# Side-chain swaps in a minibinder against a RidA family protein

The target is a RidA family protein from Actinomycetes: MAGNDEAVTPPPAPAYRRINDLVLLSGQVGVDALWRVVGPDFEDEARQVFRNIATTLAEVDCTLADAVFVRTYLSDFAYFAAFNDVWRAVFGDSPPARTTVQAGLHPPFRIECEVVAAVPPGAAGSPGR

The starting design is a helical minibinder of 63 residues: MLSPETREKLYRGLLKYAKAGYSESQLNFTGLQLWQELVPEEDTEDAAELYKEFIEENADLFQ

The two are predicted to dock like this:
Amino acid sequence: MAGNDEAVTPPPAPAYRRINDLVLLSGQVGVDALWRVVGPDFEDEARQVFRNIATTLAEVDCTLADAVFVRTYLSDFAYFAAFNDVWRAVFGDSPPARTTVQAGLHPPFRIECEVVAAVPPGAAGSPGR
Amino acid sequence: MLSPETREKLYRGLLKYAKAGYSESQLNFTGLQLWQELVPEEDTEDAAELYKEFIEENADLFQ
């Protein structure tokens, strides 16, 4: 295809995909509405990740309480204790299952999260499909 | 400072999605993917300014 100067590269992924009662979110990072990483403290960036997850889940009438699995990528395991503090504050007594690993992240992110949520029975947009 | 080439790619990409009917929320997520591909770390404030200008200049596409 000739350079296609009038076309932009299609986005690699949507914010989420839904199949039946499961919603799978693309990786969420801790940016504000203008793509600025929230900081400077790691904890502020991590809290913003969960705020962005909550915003995305609200589009399908879900909340963080509906999360069933969270995979977290940290740029440095030095952040693990701080991540756990944020995690406990966010999920309280009913945390989802999780995996947390160290990985190379696109700069300048220190944390990225994938989420799977389960849509409650009878919620709006809950298909019988 | 964003190069003129990067500014054009980012702006045109945002405009294409906005004209295709993306909501502001969808555009923000999709634009972040373009940002990750195109914007060097030292230019992130320039990209924020560009995005702000884009939203202001094209606000009628989201109303």

The site on the target consists mostly of loops: a proline-rich stretch from Val8 to Ala15, a segment from Ser26 to Arg36, and another from His106 to Phe109. A nearby helix contributes Glu59. Every structure and effect below comes from a structural model, so each is a plausible prediction that no experiment has checked.

Each design is compared with the baseline, the best design so far, which at first is the starting sequence.

## The proline-rich stretch and the target's Trp35

What happens when F29Y and E37T are made together? The design is expected to be a far weaker binder. Phe29, on the binder's second helix, rests against the target's Pro14, Ala15 and Ser26, while Glu37 has no lasting contact. After the swaps, the model cannot place the binder reliably. The added hydroxyl may fit poorly where the phenyl ring sits, but either swap could be responsible.

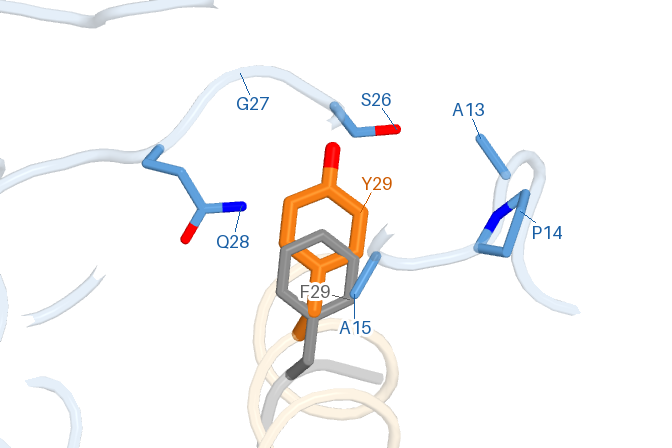
F29Y near the target's Pro14, Ala15 and Ser26, with the old side chain in gray, the new one in orange and target residues in blue. These views use one predicted model apiece and draw its polar contacts as dashes; a bond that most other predictions lack is treated as absent in the text.

How does G31R fare? It is expected to hurt badly. Gly31, also on the second helix, only grazes the target's Trp35, and with arginine there no dependable binding arrangement emerges. Glycine has no side chain, so its slight contact may mark a place with little room for a long, charged one.

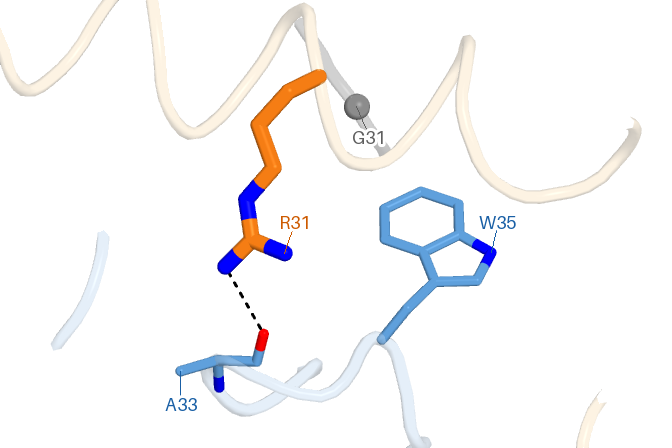
G31R beside the target's Ala33 and Trp35.

What does L14V do? A much weaker binder is expected. Leu14 reaches from the binder's first helix to the target's Trp35, and the valine design has no well-defined position on the target. Valine is also hydrophobic, but it is shorter and less suited to helices, so it may fail to reach the ring or may unsettle the helix.

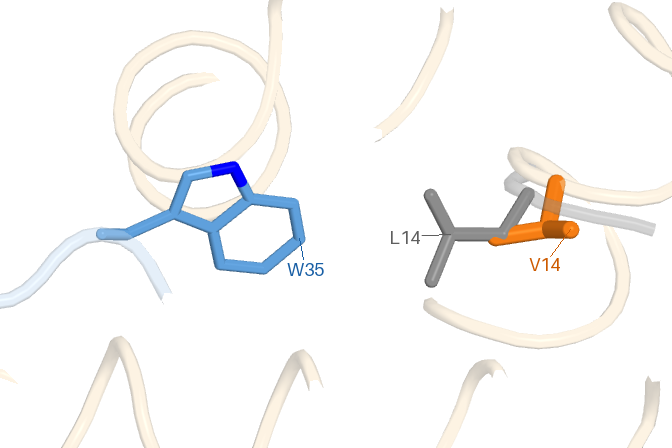
L14V laid onto the earlier design's pose, beside the target's Trp35.

## Edges of the site

What is the effect of Q36H? The swap is expected to hurt considerably. The binder's Gln36, on the second helix, lies against the target's His106 and Phe109 and hydrogen-bonds to His106 through its own backbone. With histidine, the predicted complex becomes uncertain. A rigid ring may be unable to follow this surface as flexible glutamine does.

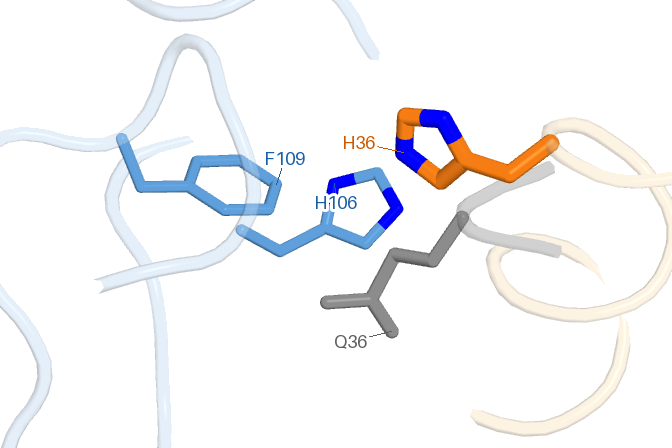
Q36H next to the target's His106 and Phe109.

How does the binder respond to Y22A? It is expected to bind far more weakly. Tyr22 sits in a binder loop and just brushes the target's Pro11, yet the alanine design cannot be docked convincingly. So small a contact does not explain the loss, though the ring might support the binder's own fold.

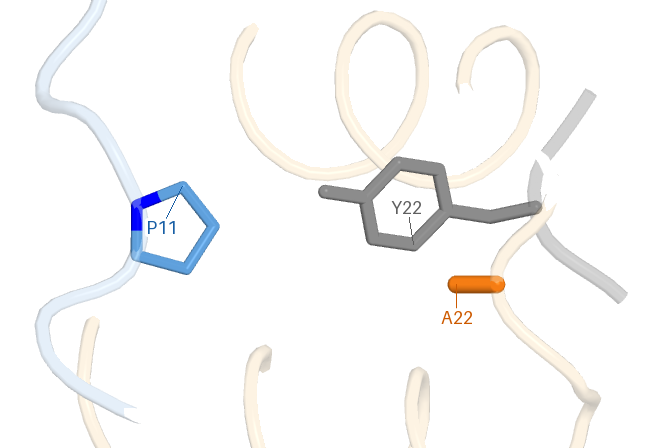
Y22A near the target's Pro11.

What about Y17R? This is expected to do substantial harm. On the first helix, Tyr17 lies along the target's Val8, Pro10 and Pro11 and hydrogen-bonds to the backbone of Thr9. The arginine design finds no reliable placement. Aromatic rings stack well against prolines, and a flexible, charged side chain is probably a poor substitute on this nonpolar stretch.

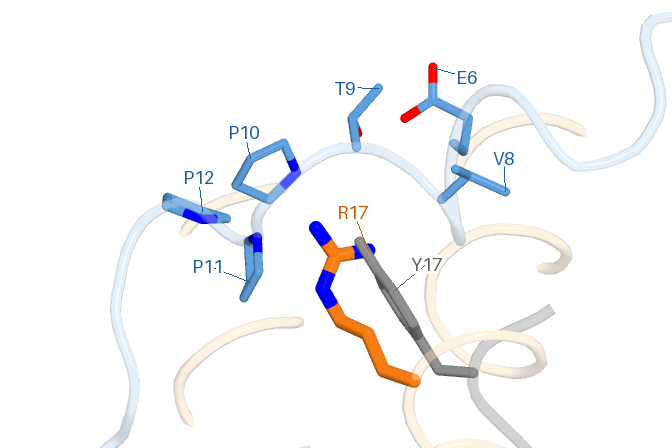
Y17R alongside the target's Val8, Thr9, Pro10 and Pro11.

## Around the target's Arg36 and the central loops

Where does E45N leave the design? It is expected to be a weaker binder. Glu45, on the third helix, forms a salt bridge with the target's Arg36, whereas Asn45 hydrogen-bonds to the backbone of Val37. Elsewhere, the binder's Asn28, Asp43 and Ala47 pick up contacts, while Gln36 loses its bond to His106 and its contact with Phe109. A neutral amide plausibly cannot make up for the missing charge pair.

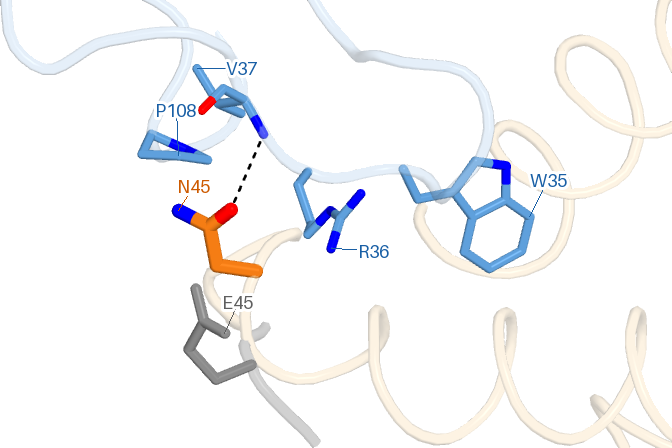
E45N near the target's Arg36 and Val37, with the old binder laid onto the new pose.

What do Q36M and Y51K do as a pair? They are expected to hurt a great deal. The swaps remove the glutamine beside the target's His106 and Phe109, along with a third-helix tyrosine that covers the target's Leu34 and Trp35. The model then settles on no trustworthy complex. The earlier histidine result makes position 36 a suspect, but this design cannot separate the swaps.

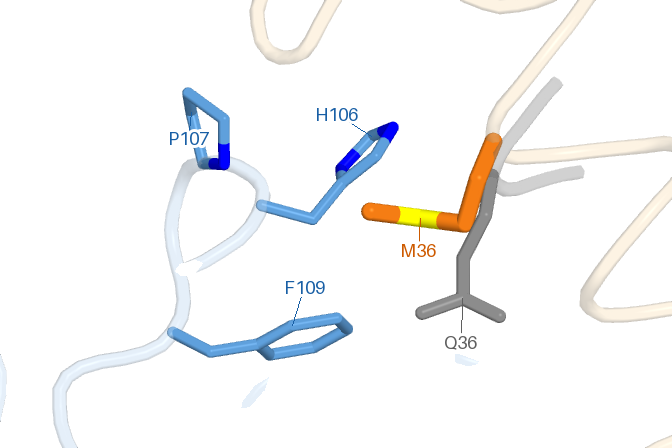
Q36M laid onto the earlier design's pose, near the target's His106, Pro107 and Phe109.

How does Q33R compare with the baseline? Weaker binding is expected. Gln33, on the second helix, nestles against the target's Pro12 and Ala13 and hydrogen-bonds to the Ala13 backbone. Arg33 keeps Pro12 but trades Ala13 for a backbone bond to Gly27 and a salt bridge with Glu112. The binder's third helix gains contacts, while those of Lys16 and Gln36 diminish. A new salt bridge is no guarantee of improvement, and the shorter glutamine seems to fit better.

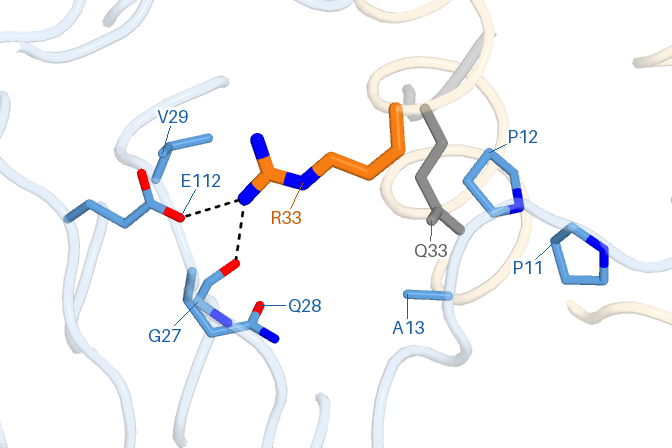
Q33R among the target's Pro12, Ala13, Gly27 and Glu112.

What follows from A48F? The binder is expected to be much weaker. Ala48 sets its methyl group, on the third helix, against the target's Arg36. With phenylalanine, the binder's position becomes doubtful, perhaps because the large ring holds the helix away from the target.

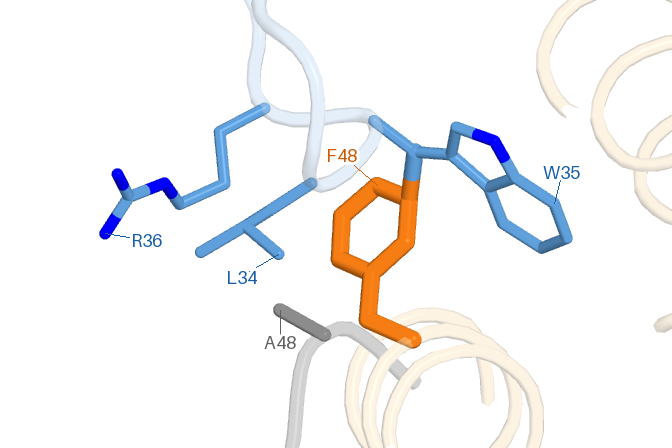
A48F beside the target's Leu34, Trp35 and Arg36.

## The target's Trp35 and the surrounding surface

How does L14F turn out? It is expected to hurt severely. The contact between the binder's Leu14 and the target's Trp35 gives way to a complex the model cannot define. Since both smaller valine and larger phenylalanine fare poorly, this position appears to need leucine's particular shape as well as its hydrophobicity.

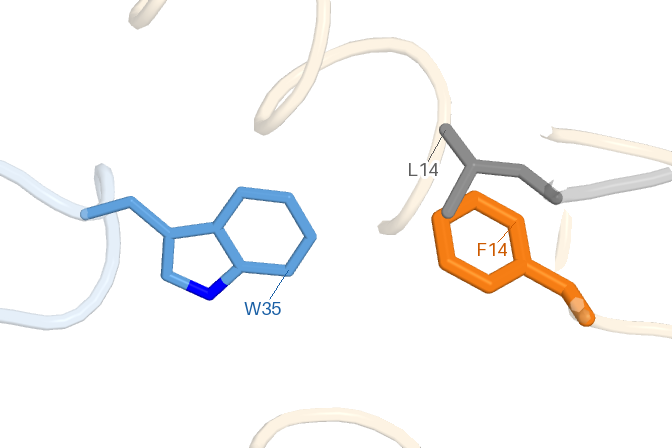
L14F beside the target's Trp35.

What does W35R do to the binder? It is expected to help. The binder's own Trp35, on the second helix, leans on the target's Trp35 and Phe109. Arg35 gives up Phe109 but still lies against the target's tryptophan and adds a hydrogen bond to its backbone. Arginine's long side chain and hydrogen-bonding tip may suit a spot that offers both a ring and a polar backbone.

Elsewhere, the binder's Gln26 engages Glu59 and Phe29 reaches Gln28. Gln36 loses its backbone bond to His106 and its contact with Phe109, so those interactions appear dispensable. The design with W35R becomes the baseline.

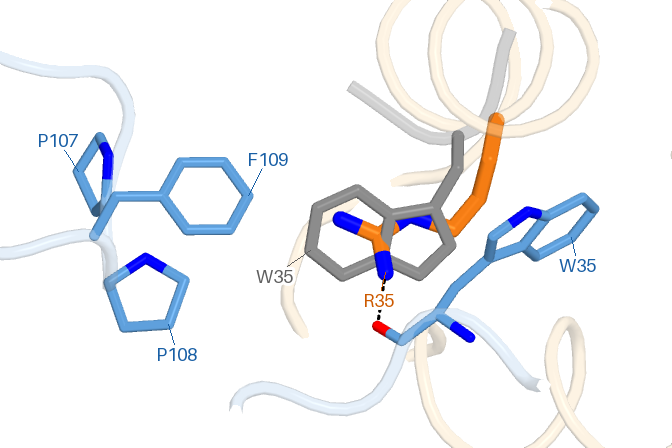
W35R near the target's Trp35, Pro108 and Phe109.

What comes of combining K16S and E49T? Little change is expected. On the first helix, Lys16 now only skims the target's Val8, while Ser16 sits against it and the binder's Tyr17 loses touch with it. On the third helix, Thr49 gives up the salt bridge that Glu49 makes with the target's Arg36. The effects may be small or may cancel, and neither swap is kept.

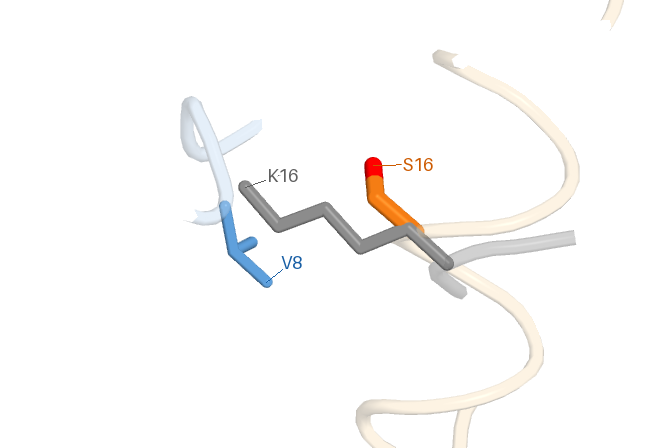
K16S next to the target's Val8.

How do T44Y and Y51K fare together? A stronger binder is expected. Thr44, on the third helix, has no regular partner, but Tyr44 reaches the target's Pro108. Lys51 preserves tyrosine's contacts with the target's Leu34 and Trp35, and it also touches Ala33 and hydrogen-bonds to its backbone. The binder's Asn28 exchanges its bond to Ala33 for one to the target's Trp35, Leu32 gains Phe109, and Phe29 loses Gln28.

A ring against proline and an amine near a backbone carbonyl are both reasonable sources of the gain, so neither swap can be credited alone. Y51K also appeared in the much poorer design with Q36M, which suggests that its surroundings matter or that methionine caused that loss. T44Y and Y51K both join the baseline.

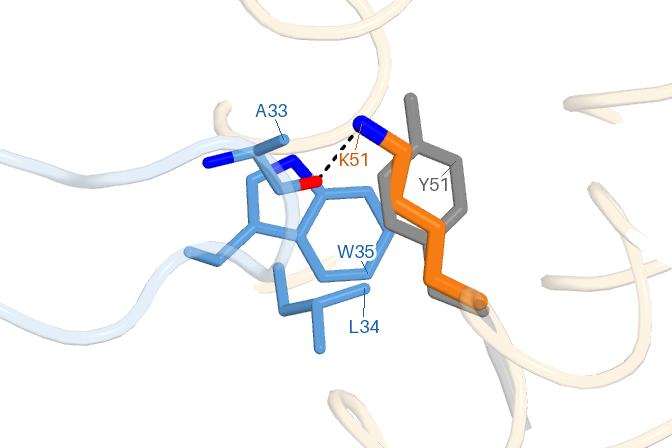
Y51K beside the target's Ala33, Leu34 and Trp35.

What is the result of K52H? The swap is expected to make no real difference. Lysine and histidine both reach from the third helix to the target's Leu34, so either seems adequate. The binder's Glu49 loses its salt bridge with Arg36, again with no evident cost. The baseline keeps Lys52.

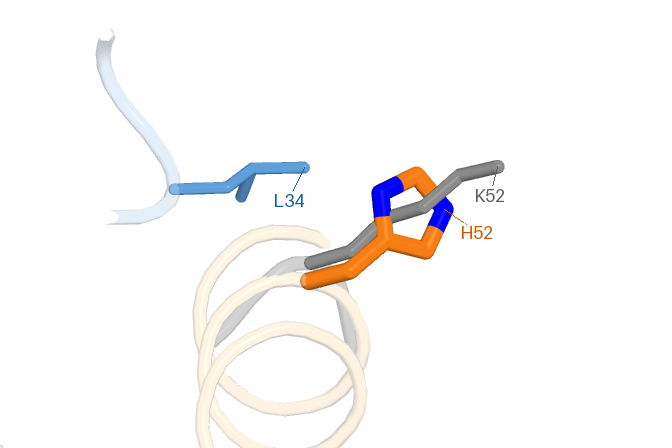
K52H next to the target's Leu34.

And what of L34F? It is expected to strengthen binding. The binder's Leu34, on the second helix, makes no consistent contact, whereas Phe34 lies against the target's Pro11, which the neighboring Gln33 now touches too. Fuller coverage of the proline probably outweighs the loss of the Gln26 bond to Glu59 and the Lys52 contact with the target's Leu34. The swap is kept.

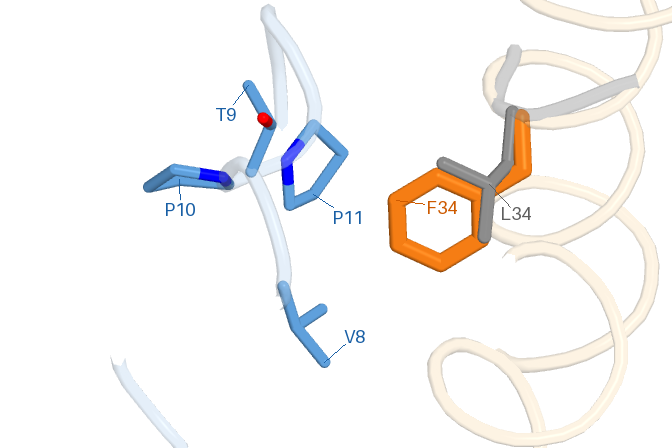
L34F alongside the target's Pro10 and Pro11.

## What this target wants from a binder

The best design carries L34F, W35R, T44Y and Y51K and is expected to be a far stronger binder than the start, with a confidently modelled interface: MLSPETREKLYRGLLKYAKAGYSESQLNFTGLQFRQELVPEEDYEDAAELKKEFIEENADLFQ

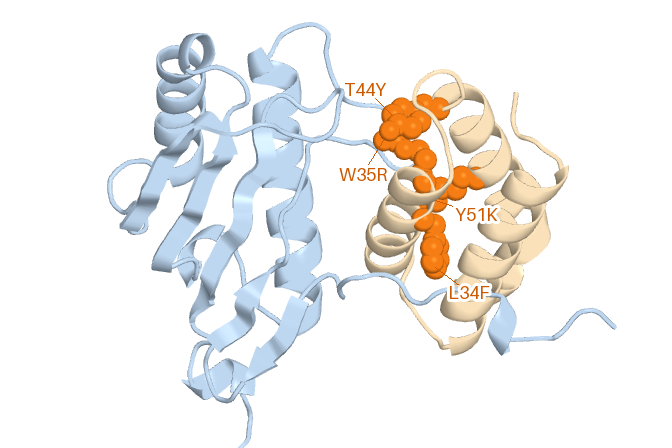
The whole final complex, with the target in pale blue, the binder in pale orange and side chains that differ from the start as orange spheres.

Along the target's proline-rich stretch, the predictions favor aromatic rings at binder positions 17, 29 and 34, with Gln33 bonding to the Ala13 backbone. Around the target's Trp35, they favor nonpolar contact from Leu10, Leu14 and Leu32, together with long side chains that also bond to backbone atoms, as Arg35 and Lys51 do. The evidence for Lys51 comes paired with Tyr44, whose Pro108 contact does not persist in the final model.

The predictions also favor an acidic residue at binder position 45 facing the target's Arg36, glutamine at 36 beside His106, and tyrosine at 22 despite its slight contact. Positions 16, 49 and 52 look more tolerant. The changes to avoid are added bulk at 31 or 48, a smaller or larger replacement for Leu14, and arginine at 17 or 33.